The target was the group 1 truncated hemoglobin GlbN from a bacterium, a member of a family of small heme-binding proteins. The sequence used may be a single domain of it.

Target sequence: MFVTGSPRSATAGSPPSTQAGSQKTLYERLGGYDAISAVVSDFGNRLFADPKLASSFGGLPPDRQARFKQLNVLMVCAATGGPCTYIGRAMPATHQGMKITDIQFDQVAAHLVTTLDKFKVPQPEKGELLAIIGGLRGDIVGK

The binder was a nanobody, a single antibody domain that reaches its target mainly through three loops, CDR1, CDR2 and CDR3.

Starting binder sequence: QVQLQESGGGLVQAGGSLRLSCAASGNTSSLLIMGWYRQAPGKEREFVAAIWKSGSAFYADSVKGRFTISRDNAKNTVYLQMNSLKPEDTAVYYCASLTSDYWGQGTQVTVSS

The predicted pose of the binder on its target:
């Protein structure tokens, strides 16, 4: 369910004034599918390696890691207005029985910020993604 | 529009503590996630800590266990309690909204060894 990188962070702070008066989707502002895929891969690897998240991500076989990344690319692509269909289970069902805590959720958010900063995602786009993730807390925590 | 103003920076000896404050004014209803970044001379600005409007918080690994972020939504103020300070914590500390492009002017923290 997580986020994207953008190779376009060189224009941070500038308003987008050149698009014929239309706002770009968040998907486009993040740099599209390949940028999202790179970010989700970096983010996923941080989760898989974090001992504090081992109850959810520890010891995942490579195929399960790849599936996690694929589903999150599709989710982020769809949620940001991209041309994707999310093919996974609804967030409550996906997390049923995992007993994810607020502390674990916030550790995931820290990794997301770290990834977004590595890819130099501008503050507005980073903020929109964090808001999307924050909206999922109720579907994820305590299930 | 939102304005962010930091305060509480200063000079402190290693092992000491400081408490930074960030007062937000203007249309503050949109400040879902507030946080702190820092920038040491010659280095890139780096994430320190952030806090959701709900009060839940997250931290960079380099400060976890030593720094505590909190917020008072009634006062539109975010705090960073910095304990066990080290010389490598020396930086300009910026308050920021992580959900919008609002930044404070920064407050200097200097930790002498």
């Amino acid at each position: 369910m997580f986020v994207t990188g953008s190779p376009r962070s060189a224009t941070a702070g500038s308003p987008p004034s050149t698009q014929a008066g239309s706002q770009k989707t968040l998907y486009e502002r993040l740099g599209g599918y390949d940028a999202i895929s790179a970010v989700v891969s970096d983010f996923g690897n941080r989760l898989f390696a974090d001992p504090k998240l081992a109850s959810s991500f520890g010891g995942l076989p490579p195929d399960r890691q790849a599936r996690f990344k694929q589903l999150n690319v599709l989710m982020v692509c769809a949620a940001t207005g991209g041309p994707c269909t999310y093919i996974g289970r609804a967030m409550p069902a996906t997390h049923q029985g995992m007993k994810i805590t607020d502390i674990q959720f916030d550790q995931v958010a820290a990794h997301l910020v770290t990834t977004l900063d590595k890819f130099k995602v501008p503050q507005p786009e980073k903020g929109e993604l964090l808001a999307i993730i924050g909206g999922l807390r109720g579907d994820i925590v305590g299930k | 529009q939102v304005q962010l103003q930091e305060s509480g920076g200063g000079l402190v000896q290693a092992g000491g503590s400081l408490r930074l404050s960030c007062a937000a004014s203007g249309n503050t209803s949109s400040l879902l996630i507030m946080g702190w970044y820092r920038q040491a001379p010659g280095k890139e600005r780096e994430f320190v800590a952030a806090i959701w409007k709900s009060g839940s918080a997250f931290y960079a690994d380099s400060v976890k266990g030593r720094f505590t972020i909190s917020r008072d939504n009634a006062k539109n103020t975010v705090y960073l309690q910095m304990n066990s300070l080290k010389p490598e914590d020396t930086a300009v500390y910026y308050c920021a909204s992580l959900t919008s492009d609002y930044w404070g002017q920064g407050t200097q923290v200097t930790v002498s060894s």

Binder residues are numbered sequentially along the chain shown, not by an antibody numbering scheme. Every complex discussed here was modelled and every binding outcome was computed from those models; nothing was measured at the bench.

The site was largely helical. One part of it, around the target's Ala109, Ala110, Val113 and Leu130, was small and greasy. Around it lay charged and polar residues: Asp106 and Asp117, Lys120 and Lys126, and Gln123, with Gly127 offering exposed backbone. In the starting model, the binder's CDR2 residue Phe58 lay against Asp106, Ala109, Ala110 and Val113, while Trp52 and Ser56 hydrogen-bonded to Asp106. CDR1 placed Leu32 on Ala131 and Ile33 on Leu130. CDR3 supplied Leu98 and Thr99, near Leu130 and Gly127. Framework residues helped too: Glu44 formed a salt bridge with Lys120, and Tyr37 hydrogen-bonded to Asp117 and Lys126. Each variant below was compared with the parent, meaning the best design up to that point.

The first variant carried Leu98→Thr, in CDR3. In the parent, Leu98 packed against the target's Leu130 and shared a backbone-to-backbone hydrogen bond with Gly127. Introducing Leu98→Thr into the binder was predicted to lower its affinity for the target by a large margin, so the parent was unchanged. The model gave no trustworthy placement for Thr98, so there were no new contacts to read. A likely reason is that threonine, smaller and more polar than leucine, was a poor substitute beside Leu130.

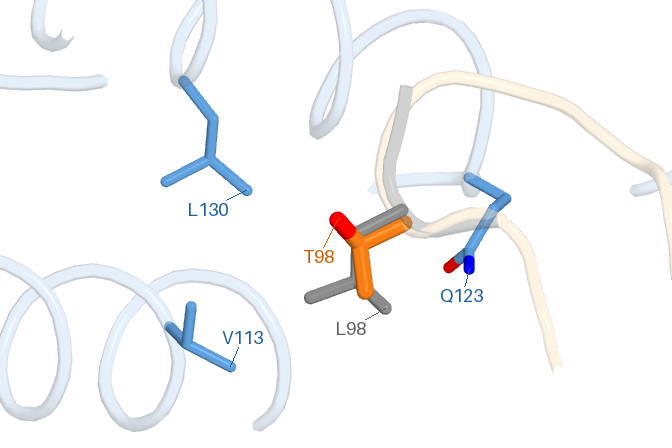
Leu98→Thr laid onto the earlier design's pose, with the old side chain in gray, the new one in orange and the target's Val113, Gln123 and Leu130 in blue. Dashes in these pictures mark polar contacts in a single prediction; the text goes by what most predictions agree on, which may be fewer bonds.

The next variant combined Leu98→Gln with Thr99→Asn. Leu98 made the contacts just described, and its neighbor Thr99 packed on the target's Gly127. Per the computed ranking, the pair appeared to compromise binding severely, and the parent stayed in place. Neither new residue was positioned reliably. Glutamine's polar side chain probably suited the greasy Leu130 badly, but the two changes were made together, so Asn99 may share the blame.

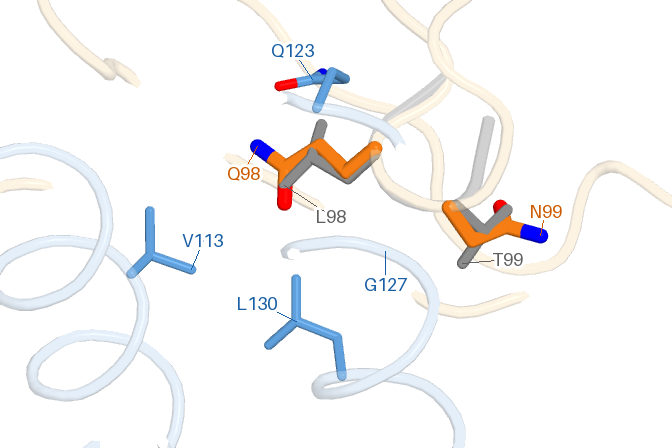
Leu98→Gln and Thr99→Asn laid onto the earlier design's pose, near the target's Val113, Gln123, Gly127 and Leu130.

A third variant paired Ile33→Leu in CDR1 with Thr99→Ile in CDR3. Ile33 packed on the target's Leu130, and Thr99 on Gly127. The two substitutions were predicted to render the binder about as potent as the parent, which was therefore kept. Leu33 still packed on Leu130, while Ile99 moved its contact from Gly127 to Ala131. Elsewhere, the backbone of Leu98 gained a hydrogen bond to Gln123, and Asp101 packed on that same residue. Leucine and isoleucine are alike in size and greasiness, which fits the unchanged contact at position 33.

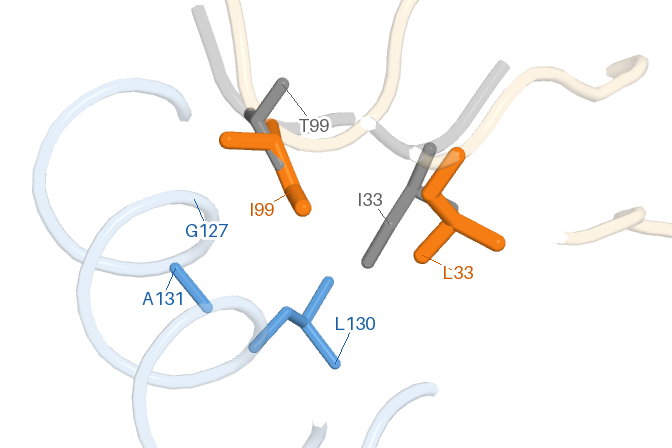
Thr99→Ile and Ile33→Leu, with the target's Gly127, Leu130 and Ala131.

Position 33 was changed again in a variant joining Ile33→His to Ala96→Ile. Ile33 had its contact with the target's Leu130; Ala96, at the start of CDR3, only grazed Gln123. What this variant did to predicted binding, relative to the parent, was reduce it greatly, and it was not carried forward. The model could not settle either new side chain. Histidine is more polar than isoleucine and so probably a weaker partner for Leu130, though the part played by Ile96 cannot be separated out.

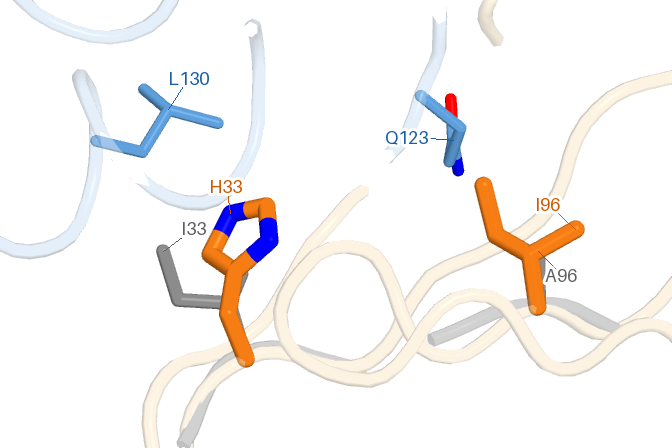
Ile33→His and Ala96→Ile laid onto the earlier design's pose, with the target's Gln123 and Leu130.

The following variant held Ser56→Arg in CDR2 and Ala96→Thr in CDR3. Ser56 hydrogen-bonded to the target's Asp106, and Ala96 made only its slight contact with Gln123. It was binding to the target that was assessed, and this variant was predicted to bind more strongly than the parent. Both substitutions were carried forward. Arg56 formed a salt bridge with Asp106 and packed on Asp102 and Arg137, although it also sat close to the like charge of Arg137. Thr96 hydrogen-bonded to Gln123, while Trp52 lost its hydrogen bond to Asp106. The opposite charges of Arg56 and Asp106 offer a plausible reason for the gain, but the pair was never split, so neither substitution can claim it.

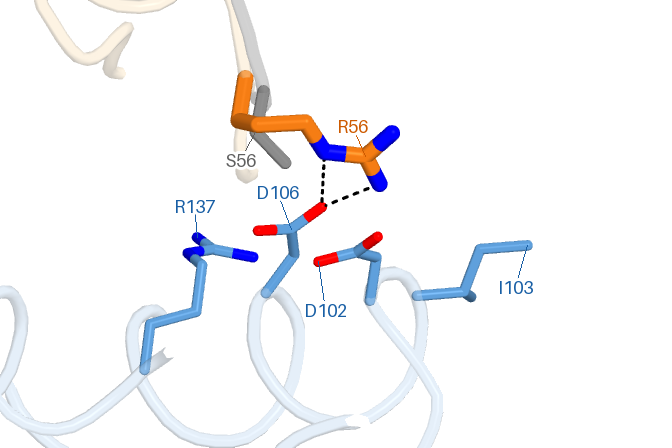
Ser56→Arg, with the target's Asp102, Ile103, Asp106 and Arg137.

Next came a single substitution, Ala57→Gly, beside the new arginine. Ala57 had only a marginal contact with the target's Asp106. The way the prediction saw it, Ala57→Gly was a gain for binding, and it joined the parent. Gly57 touched Asp106 as lightly as before; the differences lay around it. Trp52 recovered its hydrogen bond to Asp106 and packed on Ala109, while Leu32 lost its packing on Ala131 and Arg56 its packing on Arg137. The smaller glycine may have let Trp52 settle better, but with contacts both won and lost, that remains tentative.

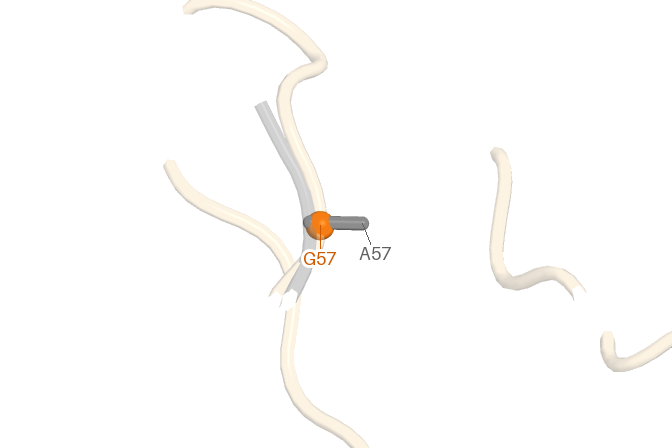
Ala57→Gly, at a spot where no target residue is close enough to be drawn.

CDR3 was then revisited with Leu98→Tyr and Thr99→Ala together. Leu98 still packed on the target's Leu130 and bonded through its backbone to Gly127, and Thr99 still packed on Gly127. Introducing this pair into the binder was predicted to raise its affinity for the target, and both substitutions were kept. Tyr98 packed on Gln123, Lys126, Gly127 and Leu130, though the backbone hydrogen bond to Gly127 was gone. Ala99 made only a faint contact with Pro124. Nearby, Asp101 now packed on Pro122 and hydrogen-bonded to the backbone of Gln123, while the backbone bond from Ser97 to Gln123 was lost. The larger aromatic side chain at 98 probably helped by covering more of the surface, but Ala99 arrived with it.

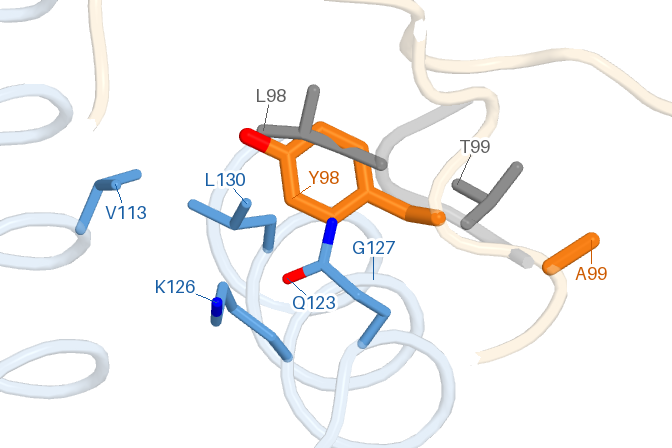
Leu98→Tyr and Thr99→Ala, with the target's Val113, Gln123, Lys126, Gly127 and Leu130.

The new tyrosine was then replaced on its own, by Tyr98→Arg. What stood to be lost was its packing on the target's Gln123, Lys126, Gly127 and Leu130. Per the computed ranking, Tyr98→Arg appeared to compromise binding badly, and the parent kept its tyrosine. No dependable position was found for Arg98. Putting a positive charge where the old side chain had touched the positively charged Lys126 was probably unfavorable.

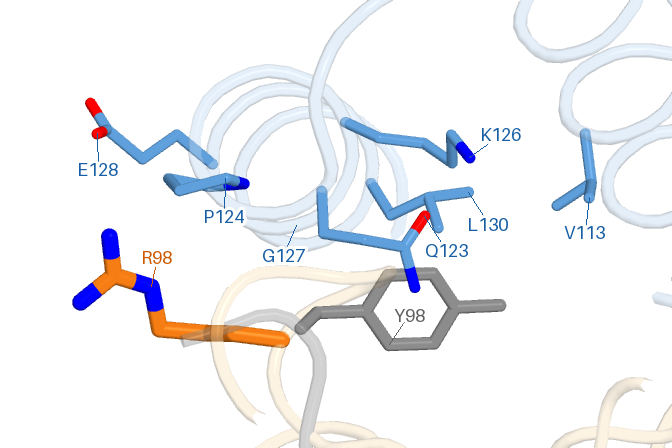
Tyr98→Arg laid onto the earlier design's pose, with the target's Val113, Gln123, Pro124, Lys126, Gly127, Glu128 and Leu130.

Another single substitution followed near the end of CDR3, Asp101→Gly. In the parent, Asp101 packed on the target's Pro122 and Gln123, and its side chain hydrogen-bonded to the backbone of Gln123. Asp101→Gly was predicted to render the binder far less potent than the parent, so Asp101 remained. The model left Gly101 without a clear placement. Glycine has no side chain with which to make that hydrogen bond, which is the likely reason.

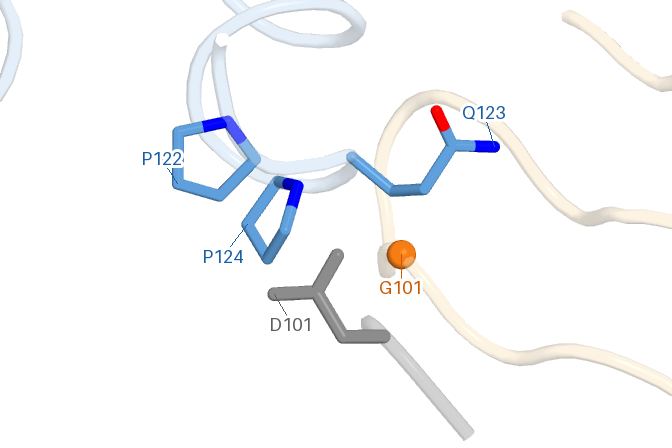
Asp101→Gly laid onto the earlier design's pose, with the target's Pro122, Gln123 and Pro124.

Two positions changed earlier were altered again in a variant with Gly57→Asn and Thr96→His. Gly57 made only a slight contact with the target's Asp106, and Thr96 hydrogen-bonded to Gln123. What this variant did to predicted binding was reduce it sharply, and the parent stood. Neither residue came out in a pose that could be relied on. Both replacements are bulkier than what they replaced, so crowding is a reasonable guess, but the model does not say at which position.

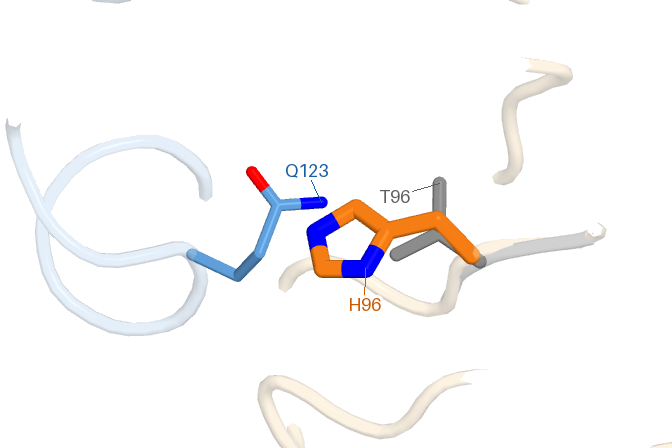
Thr96→His laid onto the earlier design's pose, with the target's Gln123.

The next variant joined Ser100→Trp to Asp101→Ile. Ser100 just reached the target's Gln123 and Pro124; Asp101 held its packing and its hydrogen bond to the backbone of Gln123. Assessed for binding to the target, this variant was predicted to bind much less strongly than the parent, which carried on unaltered. Neither side chain could be placed with confidence. Isoleucine cannot make the side-chain hydrogen bond that aspartate made, which probably contributed, while the effect of Trp100 stays unresolved.

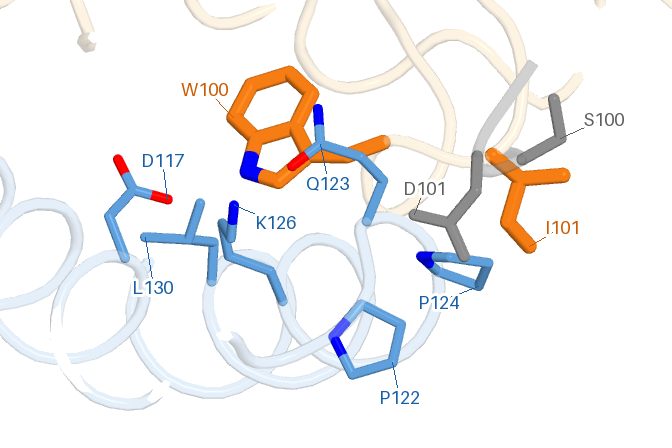
Ser100→Trp and Asp101→Ile laid onto the earlier design's pose, with the target's Asp117, Pro122, Gln123, Pro124, Lys126 and Leu130.

Tryptophan at 100 appeared once more, this time with Ala99→Lys. Ala99 lightly met the target's Pro124, and Ser100 brushed Gln123 and Pro124. The way the prediction saw it, Ala99→Lys with Ser100→Trp was a heavy loss for binding, and neither was retained. The modelled complex gave no usable view of Lys99 or Trp100. Both replacements are much larger than the residues they displaced, so a lack of room is possible, though unproven.

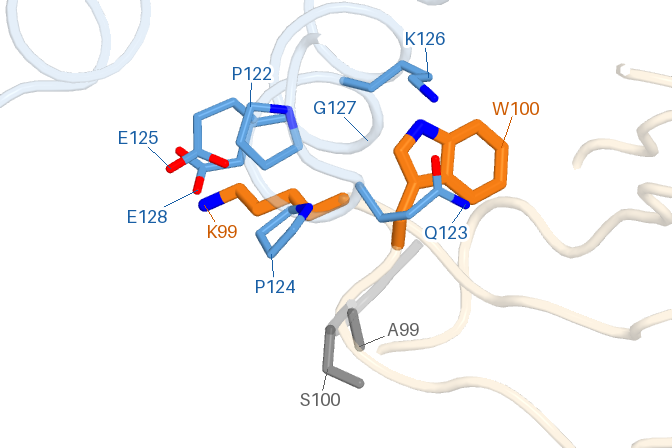
Ser100→Trp and Ala99→Lys laid onto the earlier design's pose, with the target's Pro122, Gln123, Pro124, Glu125, Lys126, Gly127 and Glu128.

The variant after that coupled Leu32→Ile in CDR1 with Gly57→Thr in CDR2. Leu32 had only a glancing contact with the target's Ala131, and Gly57 a similar one with Asp106. Introducing the two substitutions was predicted to lower the binder's affinity for the target by a wide margin, and the parent was left alone. The model was unsure where either residue belonged. Since leucine and isoleucine are so similar, the bulkier Thr57 is the likelier culprit, but the parent's weak contacts at both positions do not explain so large a drop.

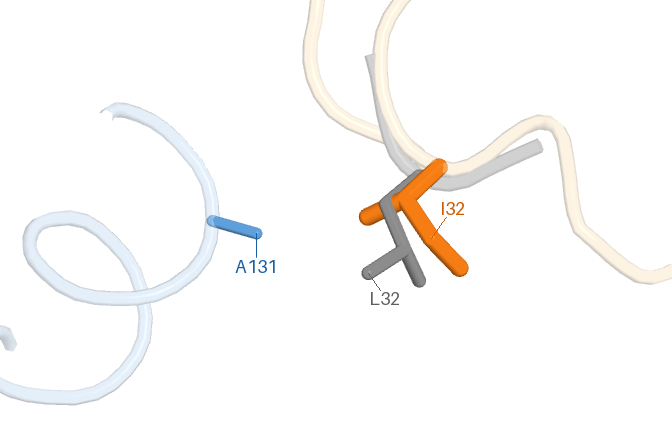
Leu32→Ile laid onto the earlier design's pose, with the target's Ala131.

Two CDR3 positions were then changed together, by Tyr98→Leu and Asp101→Asn. Tyr98 packed on the target's Gln123, Lys126, Gly127 and Leu130, and Asp101 on Pro122 and Gln123, with its hydrogen bond to the latter's backbone. Per the computed ranking, the pair appeared to compromise binding, a plain loss though not among the most severe, and the parent was kept. Leu98 only skimmed the residues that tyrosine had covered. Asn101 packed on Gln123 and Pro124 but no longer made the hydrogen bond. Ala99 gained packing on Gly127, while Asp61 lost a salt bridge with Lys52. Leucine's smaller, non-aromatic side chain probably covered the surface less well, though the change at 101 may have mattered as much.

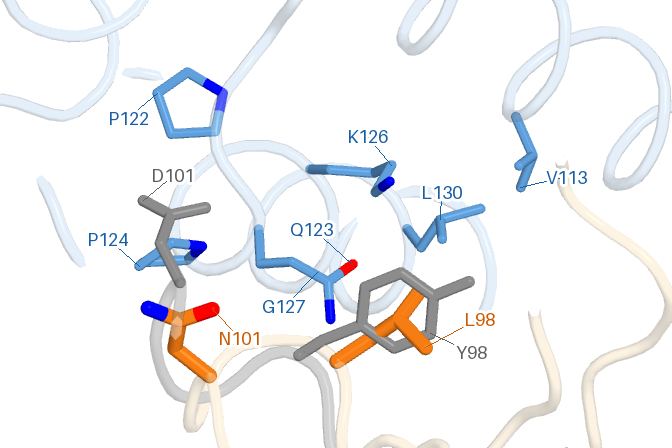
Tyr98→Leu and Asp101→Asn, with the target's Val113, Pro122, Gln123, Pro124, Lys126, Gly127 and Leu130.

In CDR2, a variant carried Phe58→Arg alone. Phe58 packed on the target's Asp106, Ala109, Ala110 and Val113. This substitution was predicted to render the binder far less potent than the parent, and Phe58 stayed. Arg58 had no well-defined pose. Asp106 might have welcomed a positive charge, but a charged side chain was probably a poor match for the two alanines and the valine.

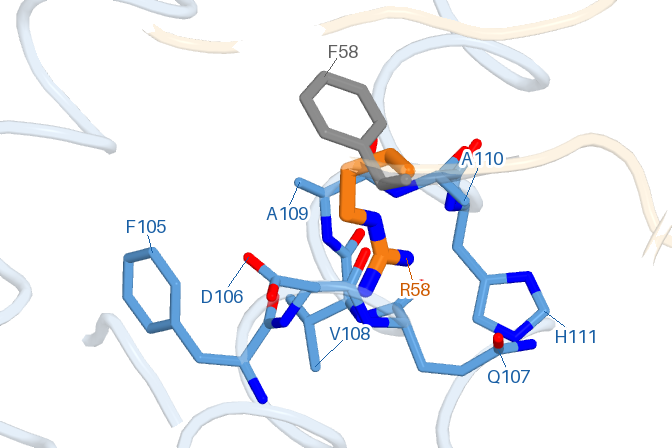
Phe58→Arg laid onto the earlier design's pose, with the target's Phe105, Asp106, Gln107, Val108, Ala109, Ala110 and His111.

Last came Tyr98→Phe, which removed only the hydroxyl group from the tyrosine. The parent's Tyr98 packed on the target's Gln123, Lys126, Gly127 and Leu130. What Tyr98→Phe did to predicted binding, relative to the parent, was essentially nothing, so the parent was not replaced. Phe98 packed on the same four residues. The aromatic ring, rather than the hydroxyl, therefore seems to be what counted here.

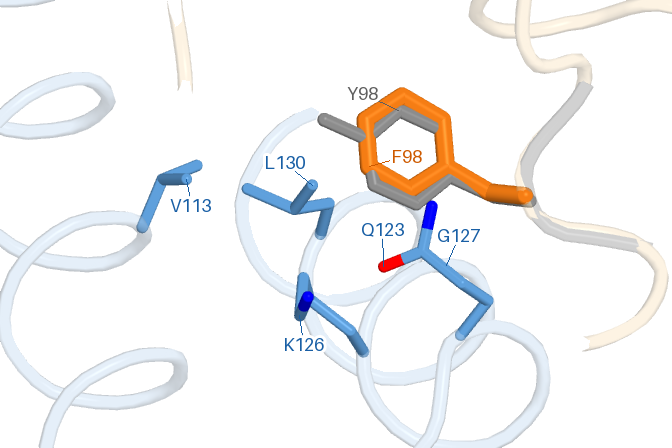
Tyr98→Phe, with the target's Val113, Gln123, Lys126, Gly127 and Leu130.

The best design overall was thus the parent that had stood since Leu98→Tyr and Thr99→Ala were added. It differed from the start by Ser56→Arg, Ala57→Gly, Ala96→Thr, Leu98→Tyr and Thr99→Ala, and was predicted to bind far more strongly than the starting design.

Final binder sequence: QVQLQESGGGLVQAGGSLRLSCAASGNTSSLLIMGWYRQAPGKEREFVAAIWKSGRGFYADSVKGRFTISRDNAKNTVYLQMNSLKPEDTAVYYCTSYASDYWGQGTQVTVSS

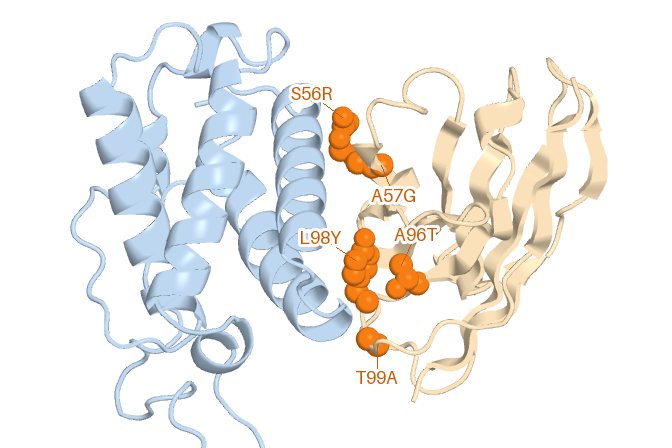
The whole final complex, with the target in pale blue, the binder in pale orange and the side chains that differ from the start as orange spheres.

What, then, did the predictions favor in a binder for this target? At position 98, they favored a flat aromatic side chain lying over Gln123, Lys126, Gly127 and Leu130. Tyrosine and phenylalanine served equally well; arginine failed alone, and leucine did worse than tyrosine in company with another change. At 58, the phenylalanine facing Ala109, Ala110 and Val113 was best left greasy, since arginine there was heavily penalized. At 33, leucine or isoleucine suited Leu130, while histidine fared badly in a pair.

Around that greasy patch, the predictions favored well-placed polar groups. Asp101 was worth keeping for its hydrogen bond to the backbone of Gln123: glycine failed alone, and isoleucine and asparagine both appeared in losing pairs. Arg56, facing Asp106, and Thr96, facing Gln123, came in together with a gain, so each is a reasonable choice but neither is proven separately. Position 57 favored glycine, which beat alanine by itself, whereas asparagine and threonine appeared only in variants that lost heavily. Tryptophan at 100 is best avoided on present evidence, as both pairs containing it failed, though it was never tried alone. Position 99 was less clear: isoleucine was tolerated and alanine came in with a gain, while asparagine and lysine sat in failing pairs. The framework contacts, such as Glu44 with Lys120 and Tyr37 with Asp117 and Lys126, were never varied, so keeping them is prudent rather than tested.